Researcher: The surface this binder covers is mostly helical, greasy and aromatic, with arginines scattered through it and a short loop at one side. It belongs to an ANR family transcriptional regulator from bacteria. The binder is an antibody Fv, a heavy and a light variable domain.
Target sequence: MNGFRNSSRNGQVWRYQSAGSRAVILEVSGRWMEAAEAWRRAAGVAPRTDWQQFARKRAEHCHRRCRGRV
Starting binder, heavy then light: VH: EVQLVESGGGLVQPGGSLRLSCAASGYTFGNSIIHWVRQAPGKGLEWIGGILPFPGITIFSPKFKGRFTISADTSKNTAYLQMNSLRAEDTAVYYCARLDDDGALDYWGQGTLVTVSS VL: DIQMTQSPSSLSASVGDRVTITCRASSSDSSISSHWYQQKPGKAPKLLIYSDSNLQSGVPSRFSGSRSGTDFTLTISSLQPEDFATYYCQQFDDSATFGQGTKVEIK

Structure prediction before any mutation:
Amino acid sequence: MNGFRNSSRNGQVWRYQSAGSRAVILEVSGRWMEAAEAWRRAAGVAPRTDWQQFARKRAEHCHRRCRGRV
Amino acid sequence: EVQLVESGGGLVQPGGSLRLSCAASGYTFGNSIIHWVRQAPGKGLEWIGGILPFPGITIFSPKFKGRFTISADTSKNTAYLQMNSLRAEDTAVYYCARLDDDGALDYWGQGTLVTVSS
Amino acid sequence: DIQMTQSPSSLSASVGDRVTITCRASSSDSSISSHWYQQKPGKAPKLLIYSDSNLQSGVPSRFSGSRSGTDFTLTISSLQPEDFATYYCQQFDDSATFGQGTKVEIK
């Protein structure tokens, strides 16, 4: 439910940025699998198609870093 | 050839506001996180926060959340630090630095001095 | 939250000395890496070592980094005149955390 912000675009942007901030933190900490999962969650709440695609691509990048272990 | 150049520092009165700029060149600006780090005279390094310029995702030290905001303009390859309600203890050299994939700050700007004084 | 304790706060050494600086992290999460920076007066910090032990391009081989559990170590095998500076360790977990710095001075 979209609580105090209702279903407005501002609430959707806030949810994306909140999920994305968590994903960025995990990514820069080198927690690649957790970061991939967090980016997929951000994609799930993205209010714009280009933000959704960005999050999905970033999730794939993080997944590759986990497998490659570089 | 990666370069970061800070600007916008200066003298400001307590309670005032100031916006710093970090102009970036030599790499794909939107893909790398830019951080702001400050250093009070004679003191150590203190992280403020950062931004992934596209899609504009910010992370912050809890200490600075609320008074400072970070933004970026990808068309100008520039990140910004907006500082509000400035206090004397905010007097410092302010750096921007690029974060690499390993969490290291691999390129730094030269710094810009902010002095908060009556 | 990770807290970093850097030691010593300062040291005096002569050219040619072996210098060791240690950072201890409060968390034992093995996925977290430490990075090392050198800063000279009036200059921005410069990255020396990334991911515990990798030498940044252009940094002399007398610098090395290592890790043992939660202890991260920067070593200068033979101190040179240009190495008198302040050194910082840094980790990123939830937030970026810097050690308080180690000033290396001429004895």
I number each chain by simple sequential count. H: and L: mark binder residues; anything without a prefix is the target's. What holds the starting design in place?

Modeller: Mainly CDR-H2. H:L52, H:F54, H:P55, H:I57 and H:I59 cover a greasy patch that includes Y16, V24, W39, W51 and F54. H:D102 forms a salt bridge with R65, while L:D93 and L:D94 pair with R31 and R22. The structures and the outcomes are both computed, not measured: the binding effects are plausible, but they remain predictions.

Researcher: Round one is L:F92→T, in CDR-L3. The phenylalanine packs against V28, and its backbone hydrogen-bonds to S29. What does the substitution do to binding?

Modeller: It is predicted to weaken binding by a wide margin, so the starting design remains the current lead. The model finds no reliable placement for the threonine. A likely reason is that a small, polar side chain cannot replace the greasy bulk of phenylalanine beside V28.

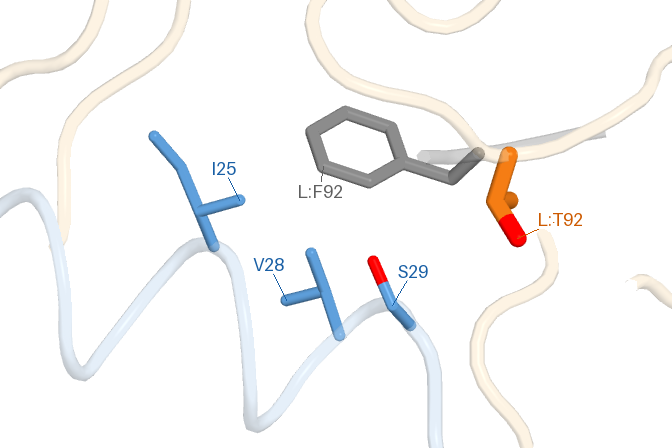
L:F92→T laid onto the earlier design's pose, with the old side chain gray, the new one orange and target residues I25, V28 and S29 blue. Here and below, any dashes link polar atoms that lie close in one sampled model; the discussion ignores those that don't recur across predictions.

Researcher: Next, H:I57→L in CDR-H2. The isoleucine packs on Y16, G20, S21 and W39. Identify the impact on binding strength.

Modeller: Predicted binding strength decreases, clearly though not drastically, and the lead stands. Leucine still reaches Y16, G20 and W39 and adds Q17 and V24, but loses S21. H:I59 also loses S21, and the L:F92 backbone bond to S29 disappears. The two side chains are equally greasy, so the difference in branching probably matters here.

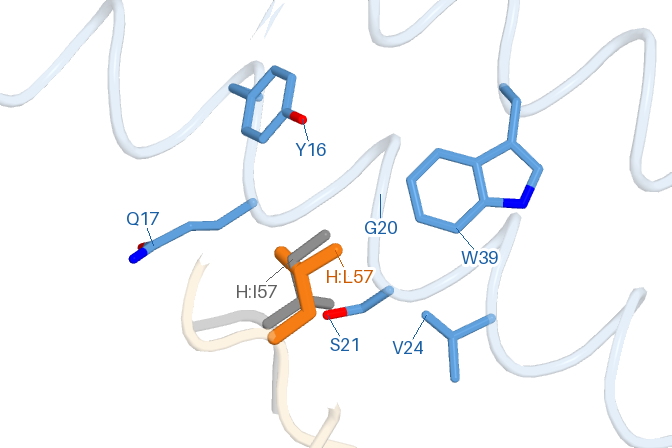
H:I57→L with target residues Y16, Q17, G20, S21, V24 and W39.

Researcher: Now a pair: H:F54→I and L:F92→L. H:F54 lies against D50, W51 and the target's own F54; L:F92 is still on V28 and S29. Up, down, or flat?

Modeller: Down, and steeply, in the predictions; the lead is unchanged. Neither new side chain gets a trustworthy position. Both substitutions give up an aromatic ring, which may be the trouble, but the pair can't tell us which one costs more.

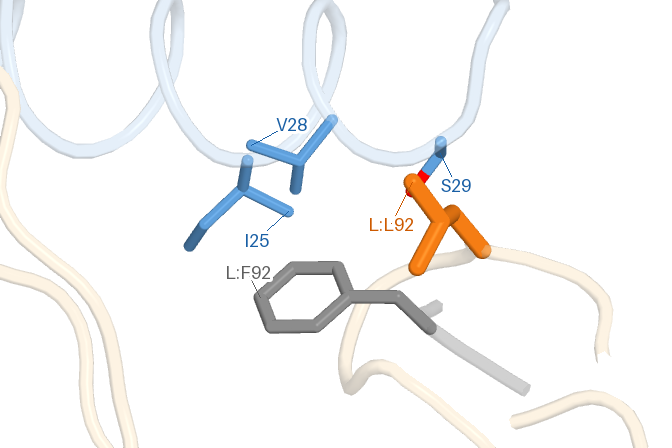
L:F92→L, one of this round's two substitutions, with target residues I25, V28 and S29.

Researcher: H:I59→V is a lighter touch. The isoleucine packs on S21, V24 and I25. What does losing one carbon do to binding?

Modeller: It is predicted to weaken binding greatly, so the lead is kept. The model no longer places the valine with any confidence. Valine fills less space against V24 and I25, but the contacts alone don't explain so large a drop.

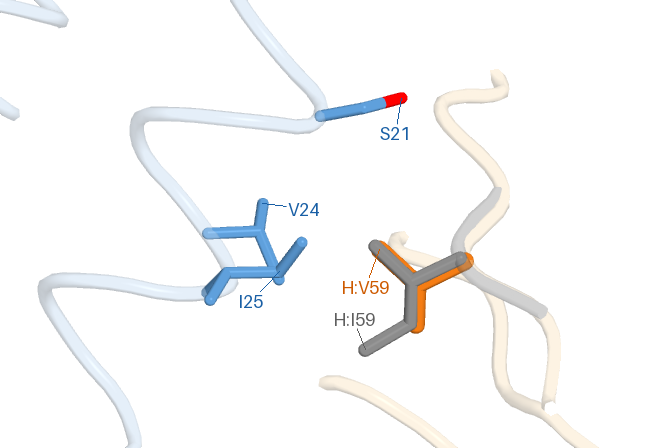
H:I59→V with target residues S21, V24 and I25.

Researcher: Another pair: H:F54→L, from the ring that meets D50, W51 and F54, and H:D102→M, which replaces the partner of R65. Identify the impact on binding strength.

Modeller: Computed binding strength falls sharply, and the lead holds. Neither residue has a dependable pose. Methionine has no charge to offer R65, a plausible part of the loss, though the leucine came with it and the shares can't be separated.

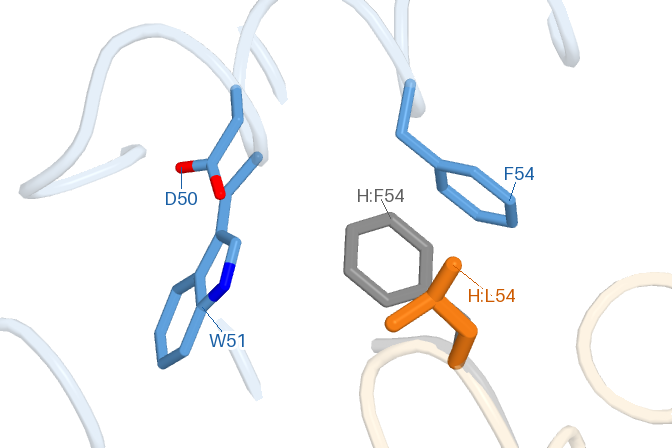
H:F54→L, one of this round's two substitutions, with target residues D50, W51 and F54.

Researcher: H:L52→D with L:D93→N. H:L52 packs on W39, F54 and R58; L:D93 forms the salt bridge with R31. Binding up, down, or flat?

Modeller: Down by a large amount, as modelled, and the lead stays put. Both new residues lack a settled position. One puts a charge beside W39 and F54 and the other removes a charge facing R31; either could hurt, and nothing here separates them.

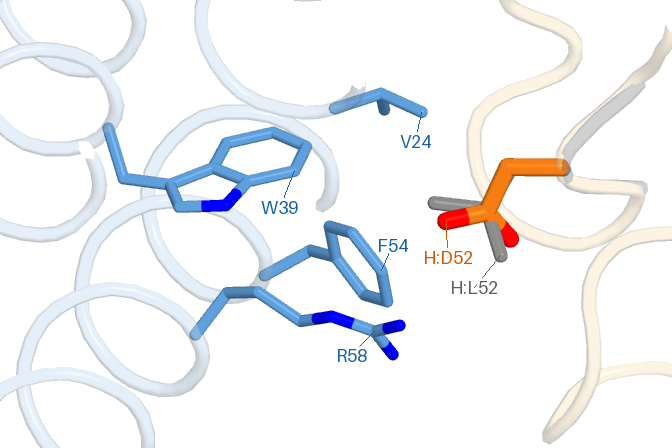
H:L52→D laid onto the earlier design's pose, with target residues V24, W39, F54 and R58.

Researcher: L:D93 again, alone this time: L:D93→Y. The aspartate's salt bridge with R31 would go. What does that do to binding?

Modeller: It is predicted to strengthen binding greatly, and this design becomes the current lead. The tyrosine packs on R31 and hydrogen-bonds to it through both side chain and backbone. L:D94 now forms a salt bridge with R31 as well, though L:F92 loses its backbone bond to S29. Probably the broad, polar-tipped ring simply makes more of R31 than the small acid did.

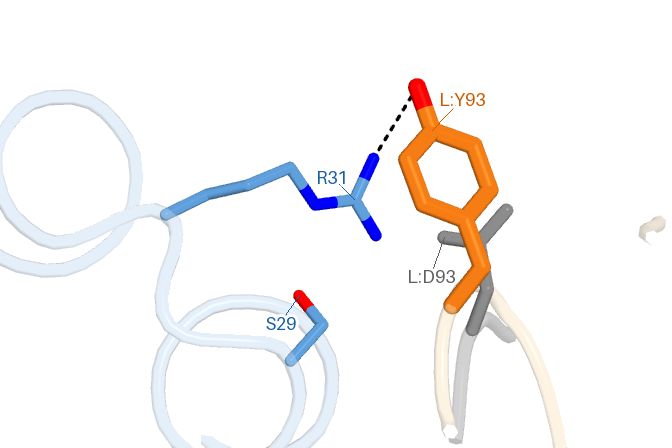
L:D93→Y with target residues S29 and R31.

Researcher: Building on that, three together: H:D101→E, L:F92→Y and L:Y93→N. H:D101 has a backbone hydrogen bond to R65, L:F92 now packs on I25, V28 and S29, and L:Y93 holds R31. Identify the impact.

Modeller: Predicted binding strength drops heavily; the lead survives. H:E101 keeps the backbone bond, and L:Y92 keeps V28 and S29 but not I25. L:N93 only grazes S29 and R31. The lost grip on R31 is the most visible change, though three substitutions share the result.

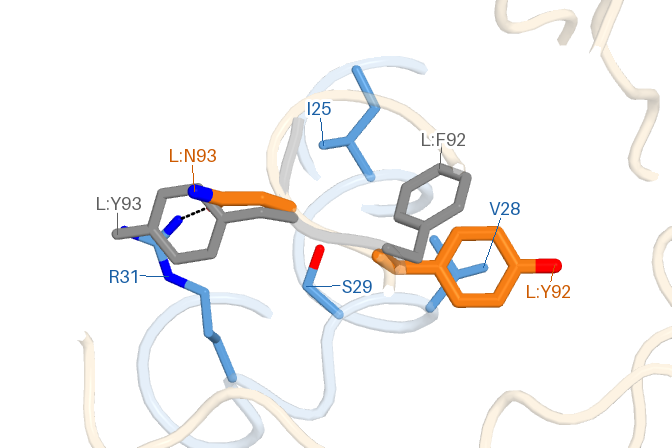
L:F92→Y and L:Y93→N with target residues I25, V28, S29 and R31.

Researcher: Another trio: H:I57→V, L:F92→V and L:Y93→W. In the lead, H:I57 packs on G20, S21 and W39, L:F92 on I25, V28 and S29, and L:Y93 on R31. Up, down, or flat?

Modeller: Down, far down by prediction, so the lead carries on. None of the three gets a believable pose. Two of the changes shrink greasy side chains, which may leave the surface poorly filled; tryptophan's own effect stays hidden.

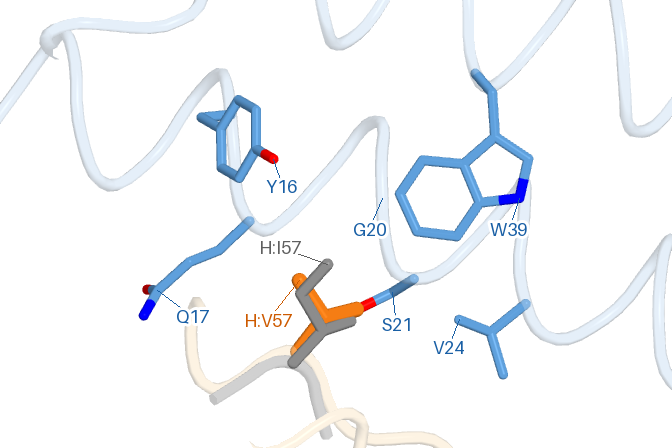
H:I57→V, one of this round's three substitutions, with target residues Y16, Q17, G20, S21, V24 and W39.

Researcher: H:F54→L returns, now with H:D102→H. The old pair touches D50, W51 and F54 on one side and R65 on the other. What happens to binding?

Modeller: It is expected to weaken greatly, and the lead remains. H:L54 just grazes the target's F54, H:H102 finds no lasting partner, and L:F92 loses I25. Leucine is smaller than phenylalanine and has no ring, which fits the thinner contact, but the two effects remain tangled.

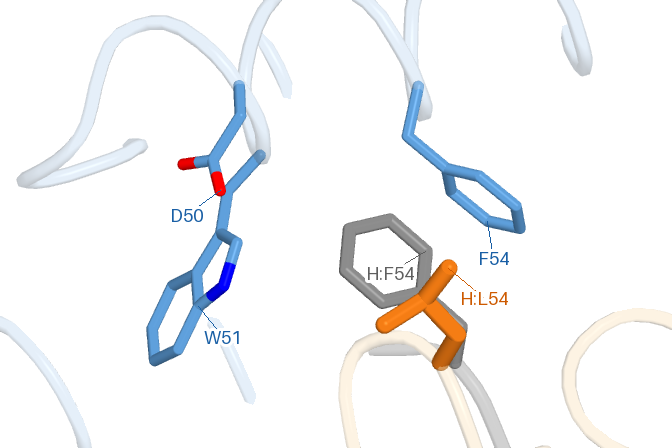
H:F54→L, one of this round's two substitutions, with target residues D50, W51 and F54.

Researcher: Three more: H:N31→F, H:G56→D and L:F92→Q. H:N31 and H:G56 have only slight contact, with R58 and Q17; L:F92 packs on I25, V28 and S29. Identify the impact on binding strength.

Modeller: It decreases sharply in the predictions, leaving the lead as it was. No new residue is placed with confidence. Polar glutamine is a poor match for I25 and V28, a likely contributor, but the other two can't be cleared.

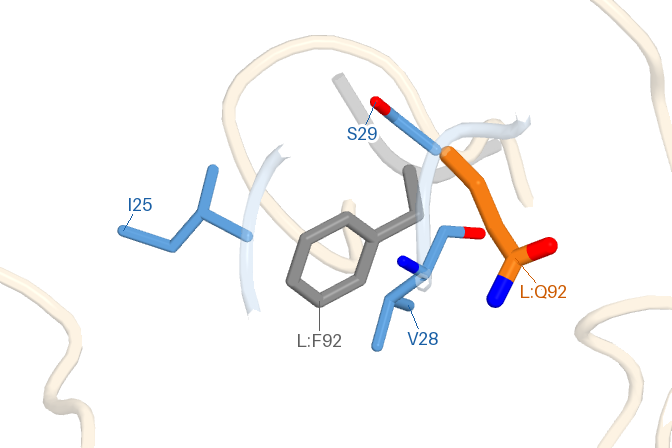
L:F92→Q laid onto the earlier design's pose, with target residues I25, V28 and S29.

Researcher: H:I33→V with H:D100→G. H:I33 packs on V24; H:D100 has no steady contact with the target. Up, down, or flat?

Modeller: Up, a clear predicted gain, and the pair becomes the current lead. H:V33 touches V24 and V28 only lightly and H:G100 touches nothing lasting, yet H:L52 gains V24 and L:I32 now packs on R31. Perhaps the smaller side chains let neighbours settle closer, but which substitution helps is unresolved.

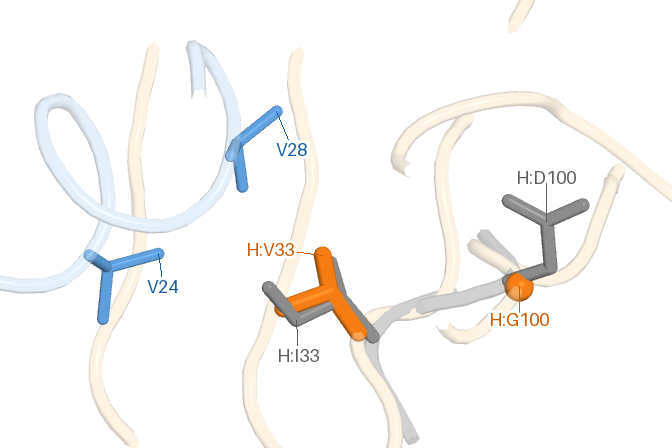
H:I33→V and H:D100→G with target residues V24 and V28.

Researcher: From there, H:N31→D, H:D102→N and L:S33→L. H:N31 has a backbone hydrogen bond to R58, H:D102 the salt bridge with R65, and L:S33 no steady contact. What does the trio do?

Modeller: It is predicted to weaken binding plainly, so the lead stays. H:D31 keeps the backbone bond and L:L33 still touches nothing steadily, but H:N102 loses R65. L:I32 and L:F92 also lose contacts with R31 and I25, and L:Y93 swaps one hydrogen bond to R31 for a backbone bond to S29. The missing charge at H:102 is the natural suspect, not yet a proven one.

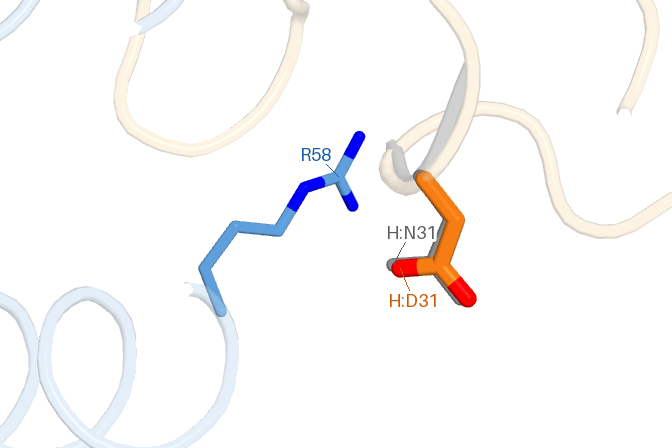
H:N31→D, one of this round's three substitutions, with target residue R58.

Researcher: H:G103→T with L:Y93→D. The glycine just brushes V28; the tyrosine packs on and hydrogen-bonds to R31. Identify the impact.

Modeller: Modelled binding strength falls a long way, and the lead is retained. H:T103 packs on V28 and W32, and L:D93 forms a salt bridge with R31, but L:I32 and L:D94 both let go of R31. One salt bridge may not repay what the tyrosine and its neighbours supplied; the threonine's share is unknown.

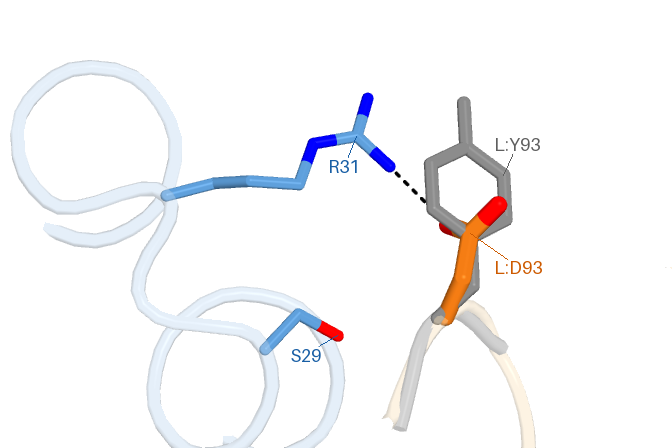
L:Y93→D, one of this round's two substitutions, with target residues S29 and R31.

Researcher: H:D102→N by itself, then, with the salt bridge to R65 at stake. Up, down, or flat?

Modeller: Down, plainly, by prediction; the lead is unmoved. The asparagine has no steady contact, and L:I32 and L:F92 again lose R31 and I25. Asparagine is close to aspartate in size but uncharged, so the charge itself probably counts. That also makes it a likely source of the earlier trio's loss.

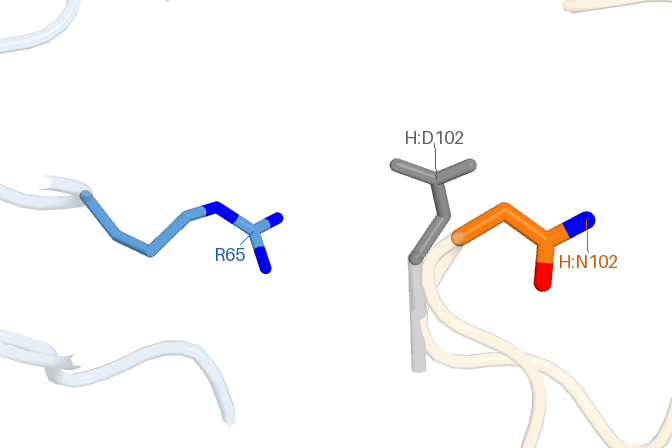
H:D102→N with target residue R65.

Researcher: H:N31→D and L:S33→L come back, now with H:L99→T and with H:D102 left alone. H:L99 packs on V28; the other two are as before. What does this do to binding?

Modeller: It is predicted to strengthen binding clearly, and the trio becomes the current lead. H:D31 keeps its backbone bond to R58, H:T99 barely meets V28, and L:L33 makes no steady contact. Around them, H:V33 packs on V28, H:G103 gains a backbone-to-backbone bond with V28, and H:D102 switches from R65 to R69. H:D101 loses R65 and L:I32 loses R31. The contacts don't show which substitution earns the gain.

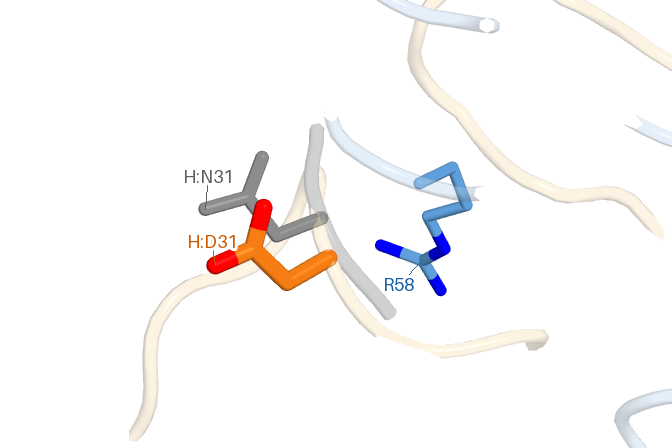
H:N31→D, one of this round's three substitutions, with target residue R58.

Researcher: Last, L:Y93→D alone, giving up the tyrosine's packing and hydrogen bonds on R31. Identify the impact on binding strength.

Modeller: It decreases plainly in the predictions, and the lead stands. The aspartate forms a salt bridge with R31 and a backbone bond to S29, but L:D94 loses its own bridge to R31. As before, the acid seems to use R31 less fully than the larger ring.

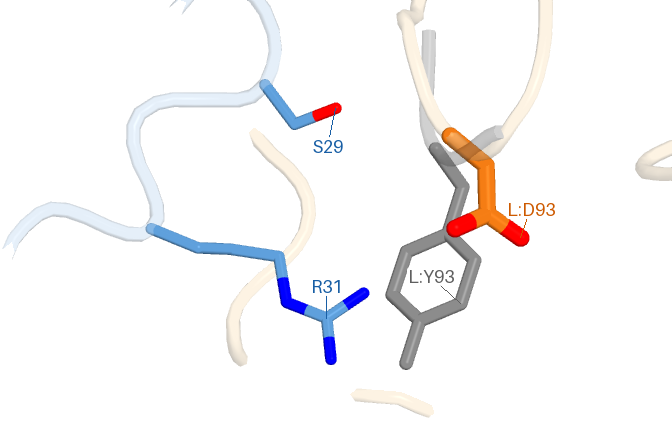
L:Y93→D with target residues S29 and R31.

Researcher: So which design finishes on top?

Modeller: The one from the round before, predicted to bind far better than the start. It carries H:N31→D, H:I33→V, H:L99→T, H:D100→G, L:S33→L and L:D93→Y.
Final binder, heavy then light: VH: EVQLVESGGGLVQPGGSLRLSCAASGYTFGDSVIHWVRQAPGKGLEWIGGILPFPGITIFSPKFKGRFTISADTSKNTAYLQMNSLRAEDTAVYYCARTGDDGALDYWGQGTLVTVSS VL: DIQMTQSPSSLSASVGDRVTITCRASSSDSSILSHWYQQKPGKAPKLLIYSDSNLQSGVPSRFSGSRSGTDFTLTISSLQPEDFATYYCQQFYDSATFGQGTKVEIK

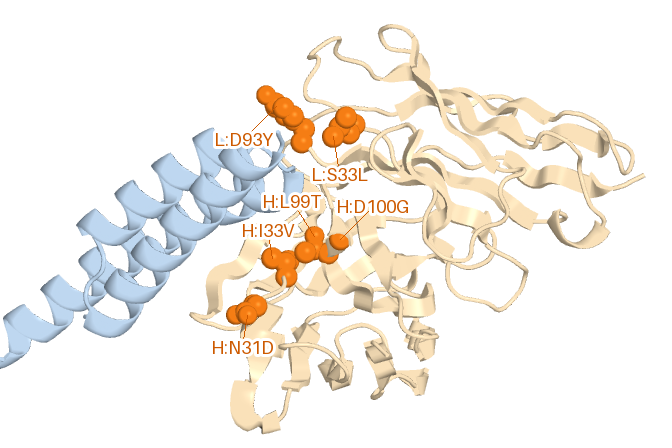
The whole final complex, target pale blue and binder pale orange, with the side chains that differ from the start as orange spheres.

Researcher: What does this target want from a binder?

Modeller: The predictions favor a greasy, well-fitted CDR-H2. Keep isoleucine at H:57 and H:59, since leucine at the first and valine at the second each cost binding alone. Keep leucine at H:52 and phenylalanine at H:54, with less certainty, because their replacements always came in company. H:P55, never varied, packs on Y16, W51 and F54.

At H:102, keep the acid for the arginines R65 or R69; losing only its charge weakens predicted binding. At L:92, keep phenylalanine against I25, V28 and S29: threonine fails alone, and every other replacement fails in company. At L:93, tyrosine suits R31 better than aspartate, in both directions of the swap, while L:D94 adds charge pairing with R22 and R31.

H:33 accepts valine, and H:31 accepts aspartate while its backbone holds R58, though both arrived within groups. Avoid trimming or adding polarity to the greasy contacts, and avoid neutralizing H:D102.